# Designing a minibinder for a Chloroflexota metallo-beta-lactamase domain-containing protein

Target: MRVTYVRWSMCLIETNGLNVLTDPVFRIFGWRQTPVEYTVDRLPPLDLILVSHRHVDHWDRWAMSHLKRDIPLLVRPRRIAADARRLGFTRVRELAPWEEAEVQGLRVTATPALHFGGEVGFVLHGERTVYFAGDTSFDAGIFAAIAERFAPDVAILPIGGLAFFGRTRHIDPPRAVEALRLLKSQVVIGTHWGCAPNWPPLVEMPGTPQIMAELLAQAGLPTQVRGMRPLDTVEL

Starting binder: SREEKRRERRELARRLVEFIRENGIDLSIPLTFSGGNSAAEDAVLFFLAEFADDEDVAEFFRENLTEEEAEQILNQRRALQQ

All structures and outcomes here are model-based predictions, untested by experiment.

## Candidate 1

Q: If I introduce F19Y/A39P into the binder, does binding go down?

A: No, predicted binding goes up, and this becomes the parent sequence, the base for further mutations. Binder Y19 keeps F19's contact with target L202, adds F165, and hydrogen-bonds to W199, where F19 only packed. P39 rests on W199 as alanine did. The tyrosine hydroxyl plausibly helps, though neither mutation is tested alone.

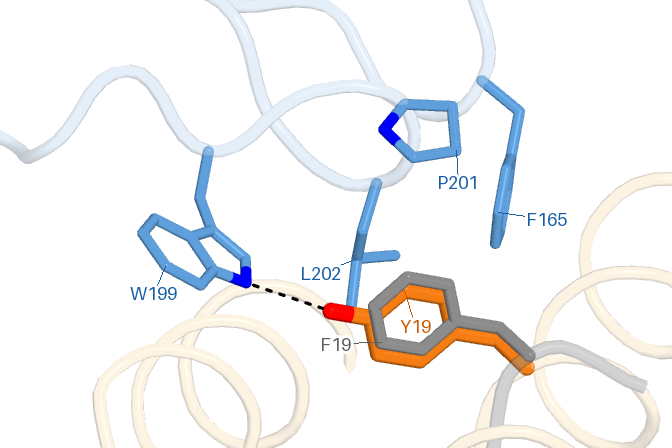
F19Y near target F165, W199, P201 and L202, with the old side chain gray, the new one orange and target residues blue. Here and below, any dashes link polar atoms that lie close in one sampled model; some don't hold up in repeat predictions, and the text doesn't count them.

## Candidate 2

Q: Is F33Y/A43P/L45Q likely to be harmful to binding?

A: Yes, likely very harmful, so the parent sequence stays. Binder position 33 loses its backbone hydrogen bond to target F29, while Q45 still touches F29. P43 keeps target W199 and L202 but loses V203. Proline may distort helix 2, which would fit binder Y19 and P39 both losing their hold on W199.

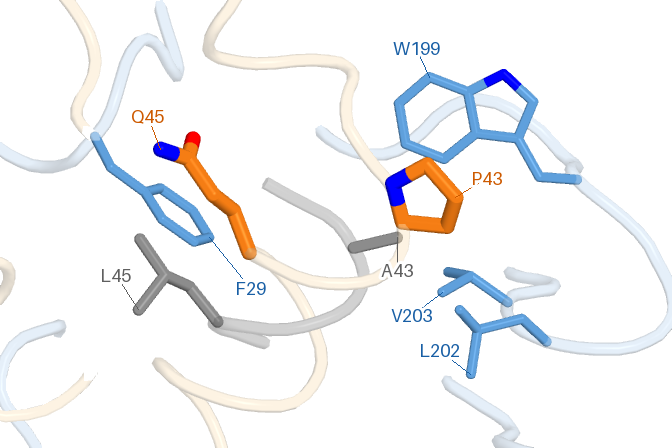
A43P/L45Q near target F29, W199, L202 and V203.

## Candidate 3

Q: Any binding benefit from L16E/L80Q?

A: None. It's a large predicted liability and is dropped. Binder L16 and L80 lie against target L202 and V56 in the parent sequence, but the candidate has no reliable docked position. Polar replacements probably suit these greasy contacts poorly.

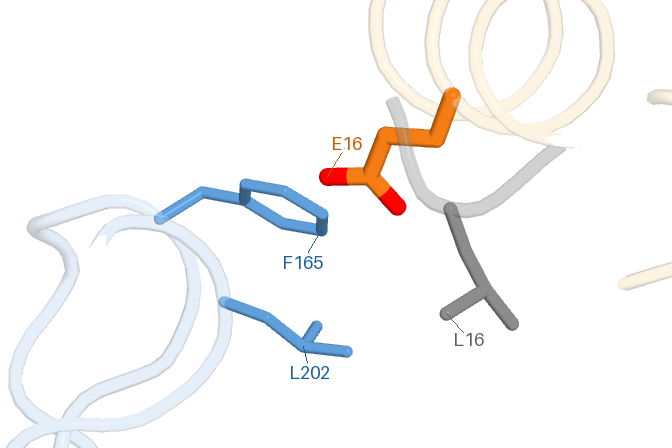
L16E laid onto the earlier design's pose, near target F165 and L202.

## Candidate 4

Q: If I introduce V44A/D53T, does binding go down?

A: Yes, predicted binding drops sharply, and the parent sequence stands. Binder position 44 only grazes target L202 either way. D53 packs and forms a salt bridge with target R54, which T53 hardly reaches. Binder E50 also loses its links to target F116, R169 and H170, so the end of helix 2 may be less well anchored.

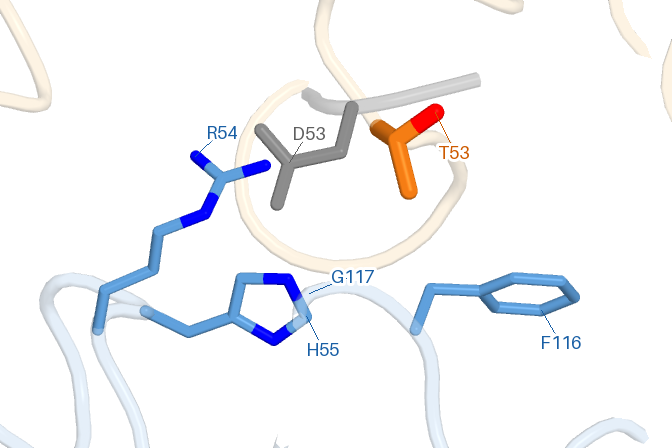
D53T near target R54, H55, F116 and G117.

## Candidate 5

Q: Is L16H/F47L likely to be harmful to binding?

A: Yes, likely very harmful, and it is discarded. In the parent sequence, binder L16 and F47 share target L202, and F47 also covers F164 and F165. The candidate cannot be placed with confidence, perhaps because a polar histidine and a smaller leucine thin out this hydrophobic cluster.

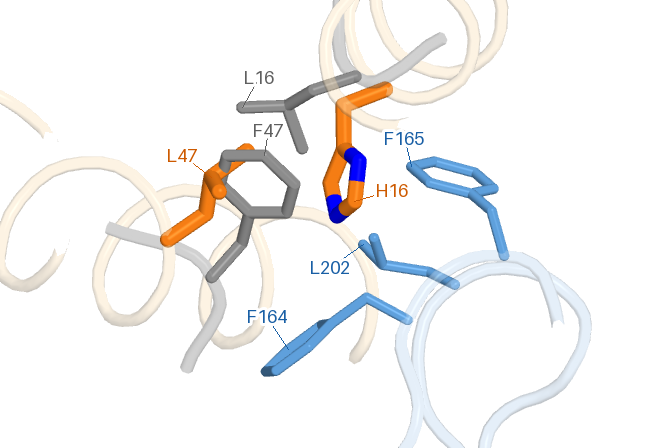
L16H/F47L laid onto the earlier design's pose, near target F164, F165 and L202.

## Candidate 6

Q: Any binding benefit from F47I/F51Y?

A: None. It's a predicted liability, so neither is kept. Binder I47 trades target F165 for V203, and L16 loses target L202. Y51 hydrogen-bonds to target R169 instead of packing there, while binder E50 loses its salt bridge to that arginine. The new bond apparently cannot offset the losses.

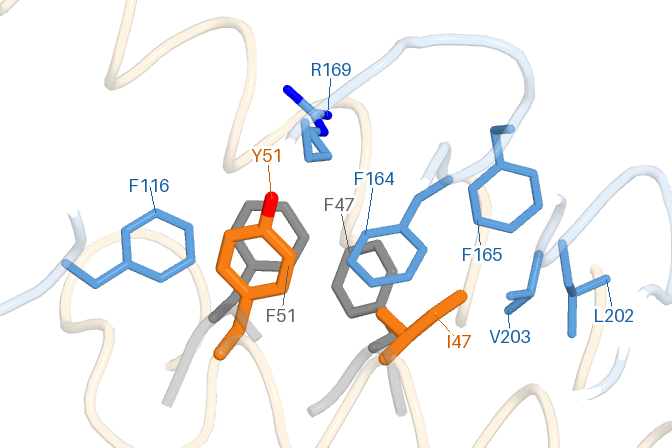
F47I/F51Y near target F116, F164, F165, R169, L202 and V203.

## Candidate 7

Q: If I introduce F33H/F51G, does binding go down?

A: Yes, it drops steeply in the prediction, leaving the parent sequence unchanged. Binder H33 lacks the backbone bond to target F29. F51's ring meets target F116, F164 and R169, whereas glycine merely brushes F164 and may weaken the helix. The binder shifts, and its L12, R15 and F47 lose contacts with target F165.

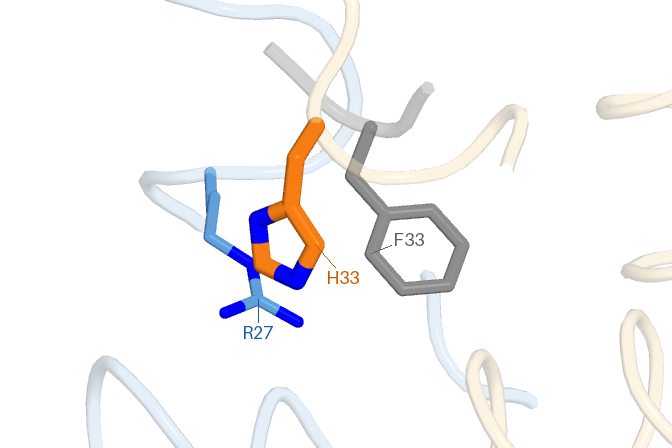
F33H near target R27, with the old binder laid onto the new pose.

## Candidate 8

Q: Is E8S/N37W/Q81D likely to be harmful to binding?

A: Yes, likely harmful, and it is set aside. Binder S8 swaps a salt bridge with target R167 for a hydrogen bond to R169. Positions 37 and 81 lose backbone hydrogen bonds involving target R32 and R79, respectively, and D81 only skims target V56 and R61. Any of these losses could contribute.

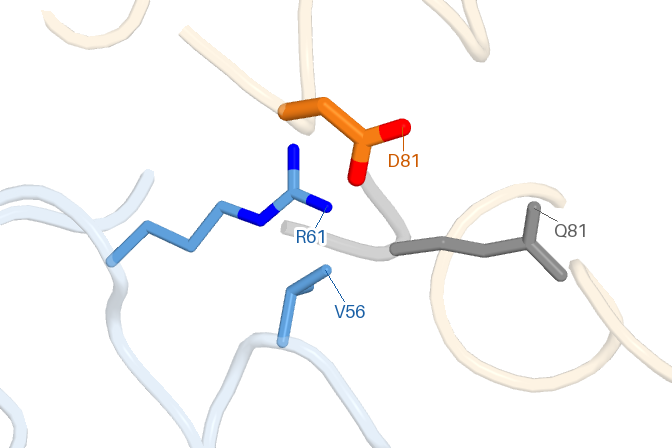
Q81D near target V56 and R61, with the old binder laid onto the new pose.

## Candidate 9

Q: Any binding benefit from E8D/F46I?

A: Yes, a predicted benefit, making this the new parent sequence. Binder D8 preserves the salt bridge with target R167. I46 keeps target F29, F164 and P197, exchanging A196 for V203. A compact branched side chain may fit this nonpolar patch well, but the contacts don't clearly explain the gain.

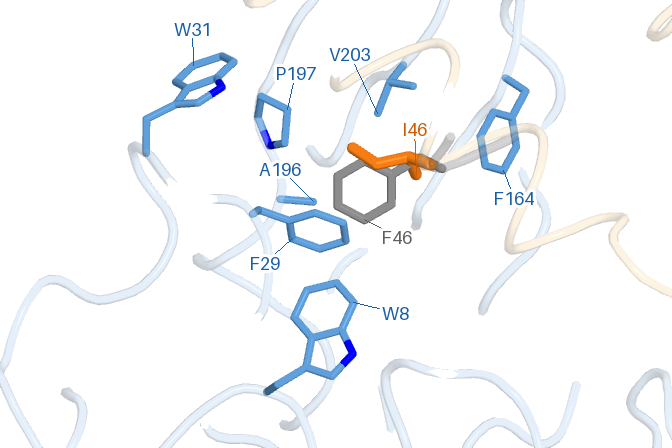
F46I near target W8, F29, W31, F164, A196, P197 and V203.

## Candidate 10

Q: If I introduce E50N/F51W/L80K, does binding go down?

A: Yes, modelled binding falls a long way, so the parent sequence stays. Neutral binder N50 gives up the salt bridge to target R169 and the hydrogen bond to H170, gaining a backbone bond with R169. W51 touches the same residues as F51, and K80 settles against target V56. The lost acid is a plausible cause, though not isolated.

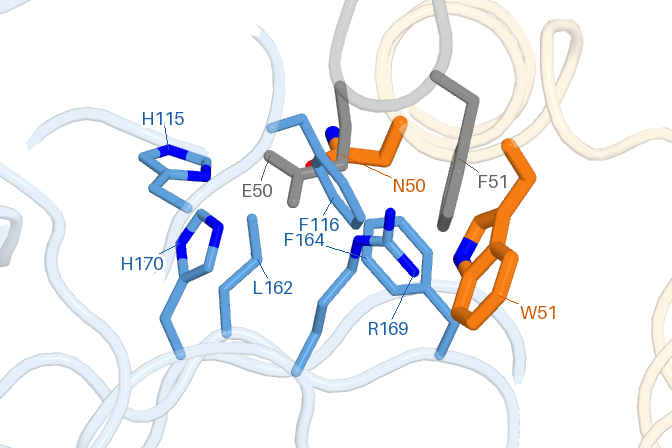
E50N/F51W near target H115, F116, L162, F164, R169 and H170.

## Candidate 11

Q: Is I46F/A52P/R78K likely to be harmful to binding?

A: Yes, likely very harmful, and none is carried forward. Binder F46 reaches target W8, L162 and A196 but leaves P197. P52 newly touches target F116, and position 78 stays off the interface. Binder E50 now sits near target D57 and D135, where like charges may repel, and F47 loses target F165. Earlier parent sequences tolerate F46, casting suspicion on the proline.

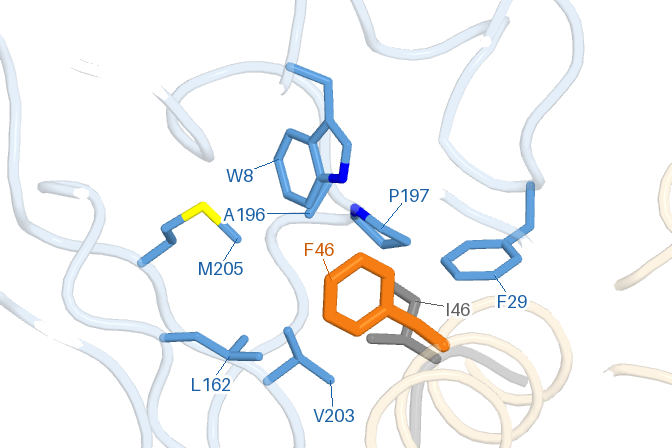
I46F near target W8, F29, L162, A196, P197, V203 and M205.

## Candidate 12

Q: Any binding benefit from A43L/F51Q?

A: None. The predicted cost is large, and the parent sequence stands. Binder A43 nestles among target W199, L202 and V203, where leucine may not fit, and F51Q removes a ring from target F164 and R169. No dependable binding arrangement emerges, so both explanations are tentative.

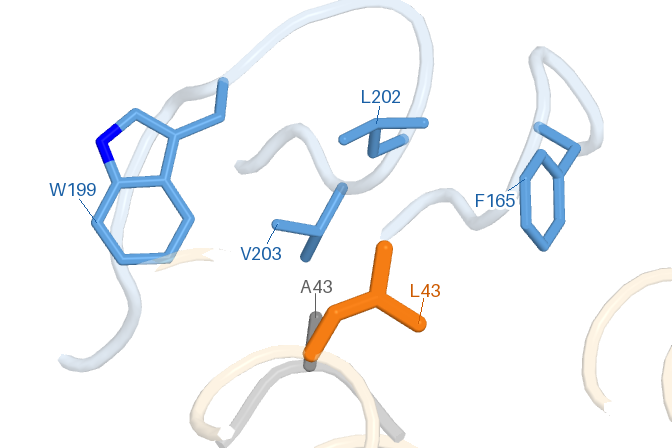
A43L near target F165, W199, L202 and V203.

## Candidate 13

Q: If I introduce F51Y/A52P, does binding go down?

A: Yes, computed binding drops heavily, and both are discarded. Binder position 51 lets go of target F164 and R169, while P52 meets F116. Binder E50 loses its salt bridge to target R169 and again approaches D57 and D135. That recurrence suggests P52 reshapes the end of helix 2.

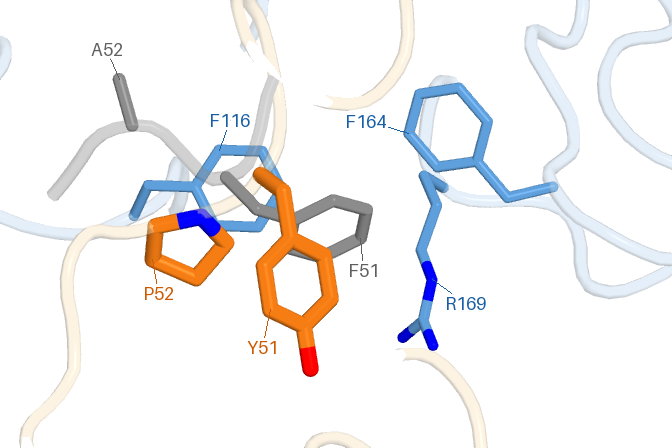
F51Y/A52P near target F116, F164 and R169.

## Candidate 14

Q: Is L12Q/D42F likely to be harmful to binding?

A: Yes, likely very harmful, so the parent sequence stays. Binder Q12 keeps target R167 and hydrogen-bonds to the F164 backbone, but abandons F165. F42 trades packing and a hydrogen bond with target W31 for contact with P197. Either exchange could be costly.

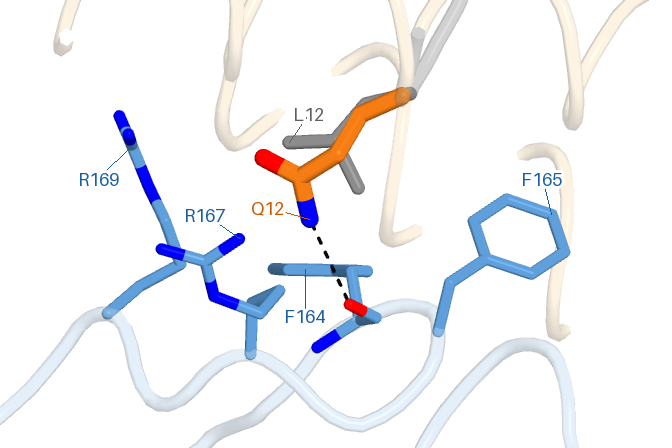
L12Q near target F164, F165, R167 and R169.

## Candidate 15

Q: Any binding benefit from R15Y/F33I/D53W?

A: Yes, a predicted benefit, and all three are kept. Binder Y15 stays on target F165, losing a hydrogen bond to its backbone but removing a positive charge near R167. I33 keeps target I28 and replaces packing on F29 and V56 with a backbone bond to F29. W53 gives up the salt bridge yet lies against target R54 and R79, suggesting that a broad ring can substitute for charge here. Binder D8 and E11 gain salt bridges to target R169 and R167, respectively. No single mutation can be credited.

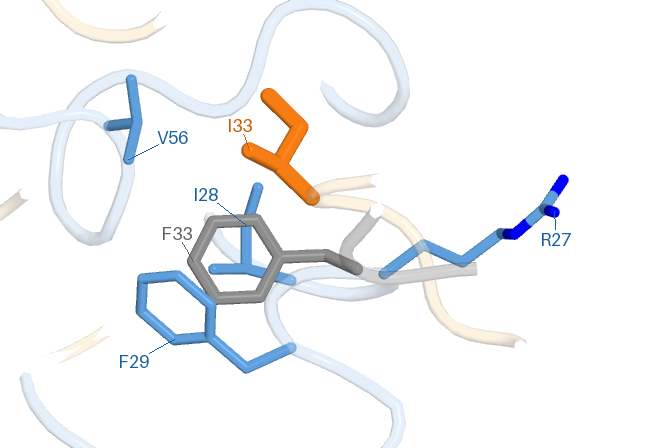
F33I near target R27, I28, F29 and V56.

## What this target wants

Candidate 15 is the best overall, with a confidently modelled interface and far better predicted binding than the start. It carries E8D/R15Y/F19Y/F33I/A39P/F46I/D53W.

Final binder: SREEKRRDRRELARYLVEYIRENGIDLSIPLTISGGNSPAEDAVLIFLAEFAWDEDVAEFFRENLTEEEAEQILNQRRALQQ

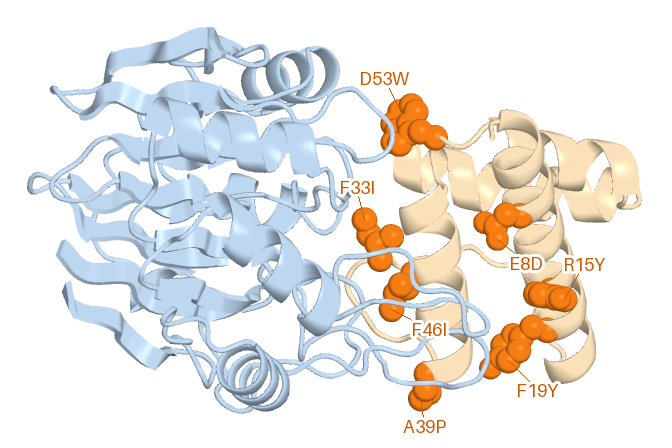
The final complex, with the target pale blue, the binder pale orange and side chains that differ from the start as orange spheres.

The predictions favor a hydrophobic face from binder helices 1 and 2 over target F29, F164, F165, W199, L202 and V203. That means leucines at binder positions 12 and 16, tyrosines at 15 and 19, a small alanine at 43, isoleucine at 46, and phenylalanines at 47 and 51.

Around this core, they favor binder acids at 8 and 11 facing target R167, and E50 beside target H170. Binder I33 pairs with the backbone of target F29, and W53 covers target R54 and R79.

Although mutations are only tested in combination, the predictions argue against polar residues at binder positions 12 and 16, bulk at 43, proline at 43 or 52, replacing F47 or F51, and bringing E50 near the target's aspartates.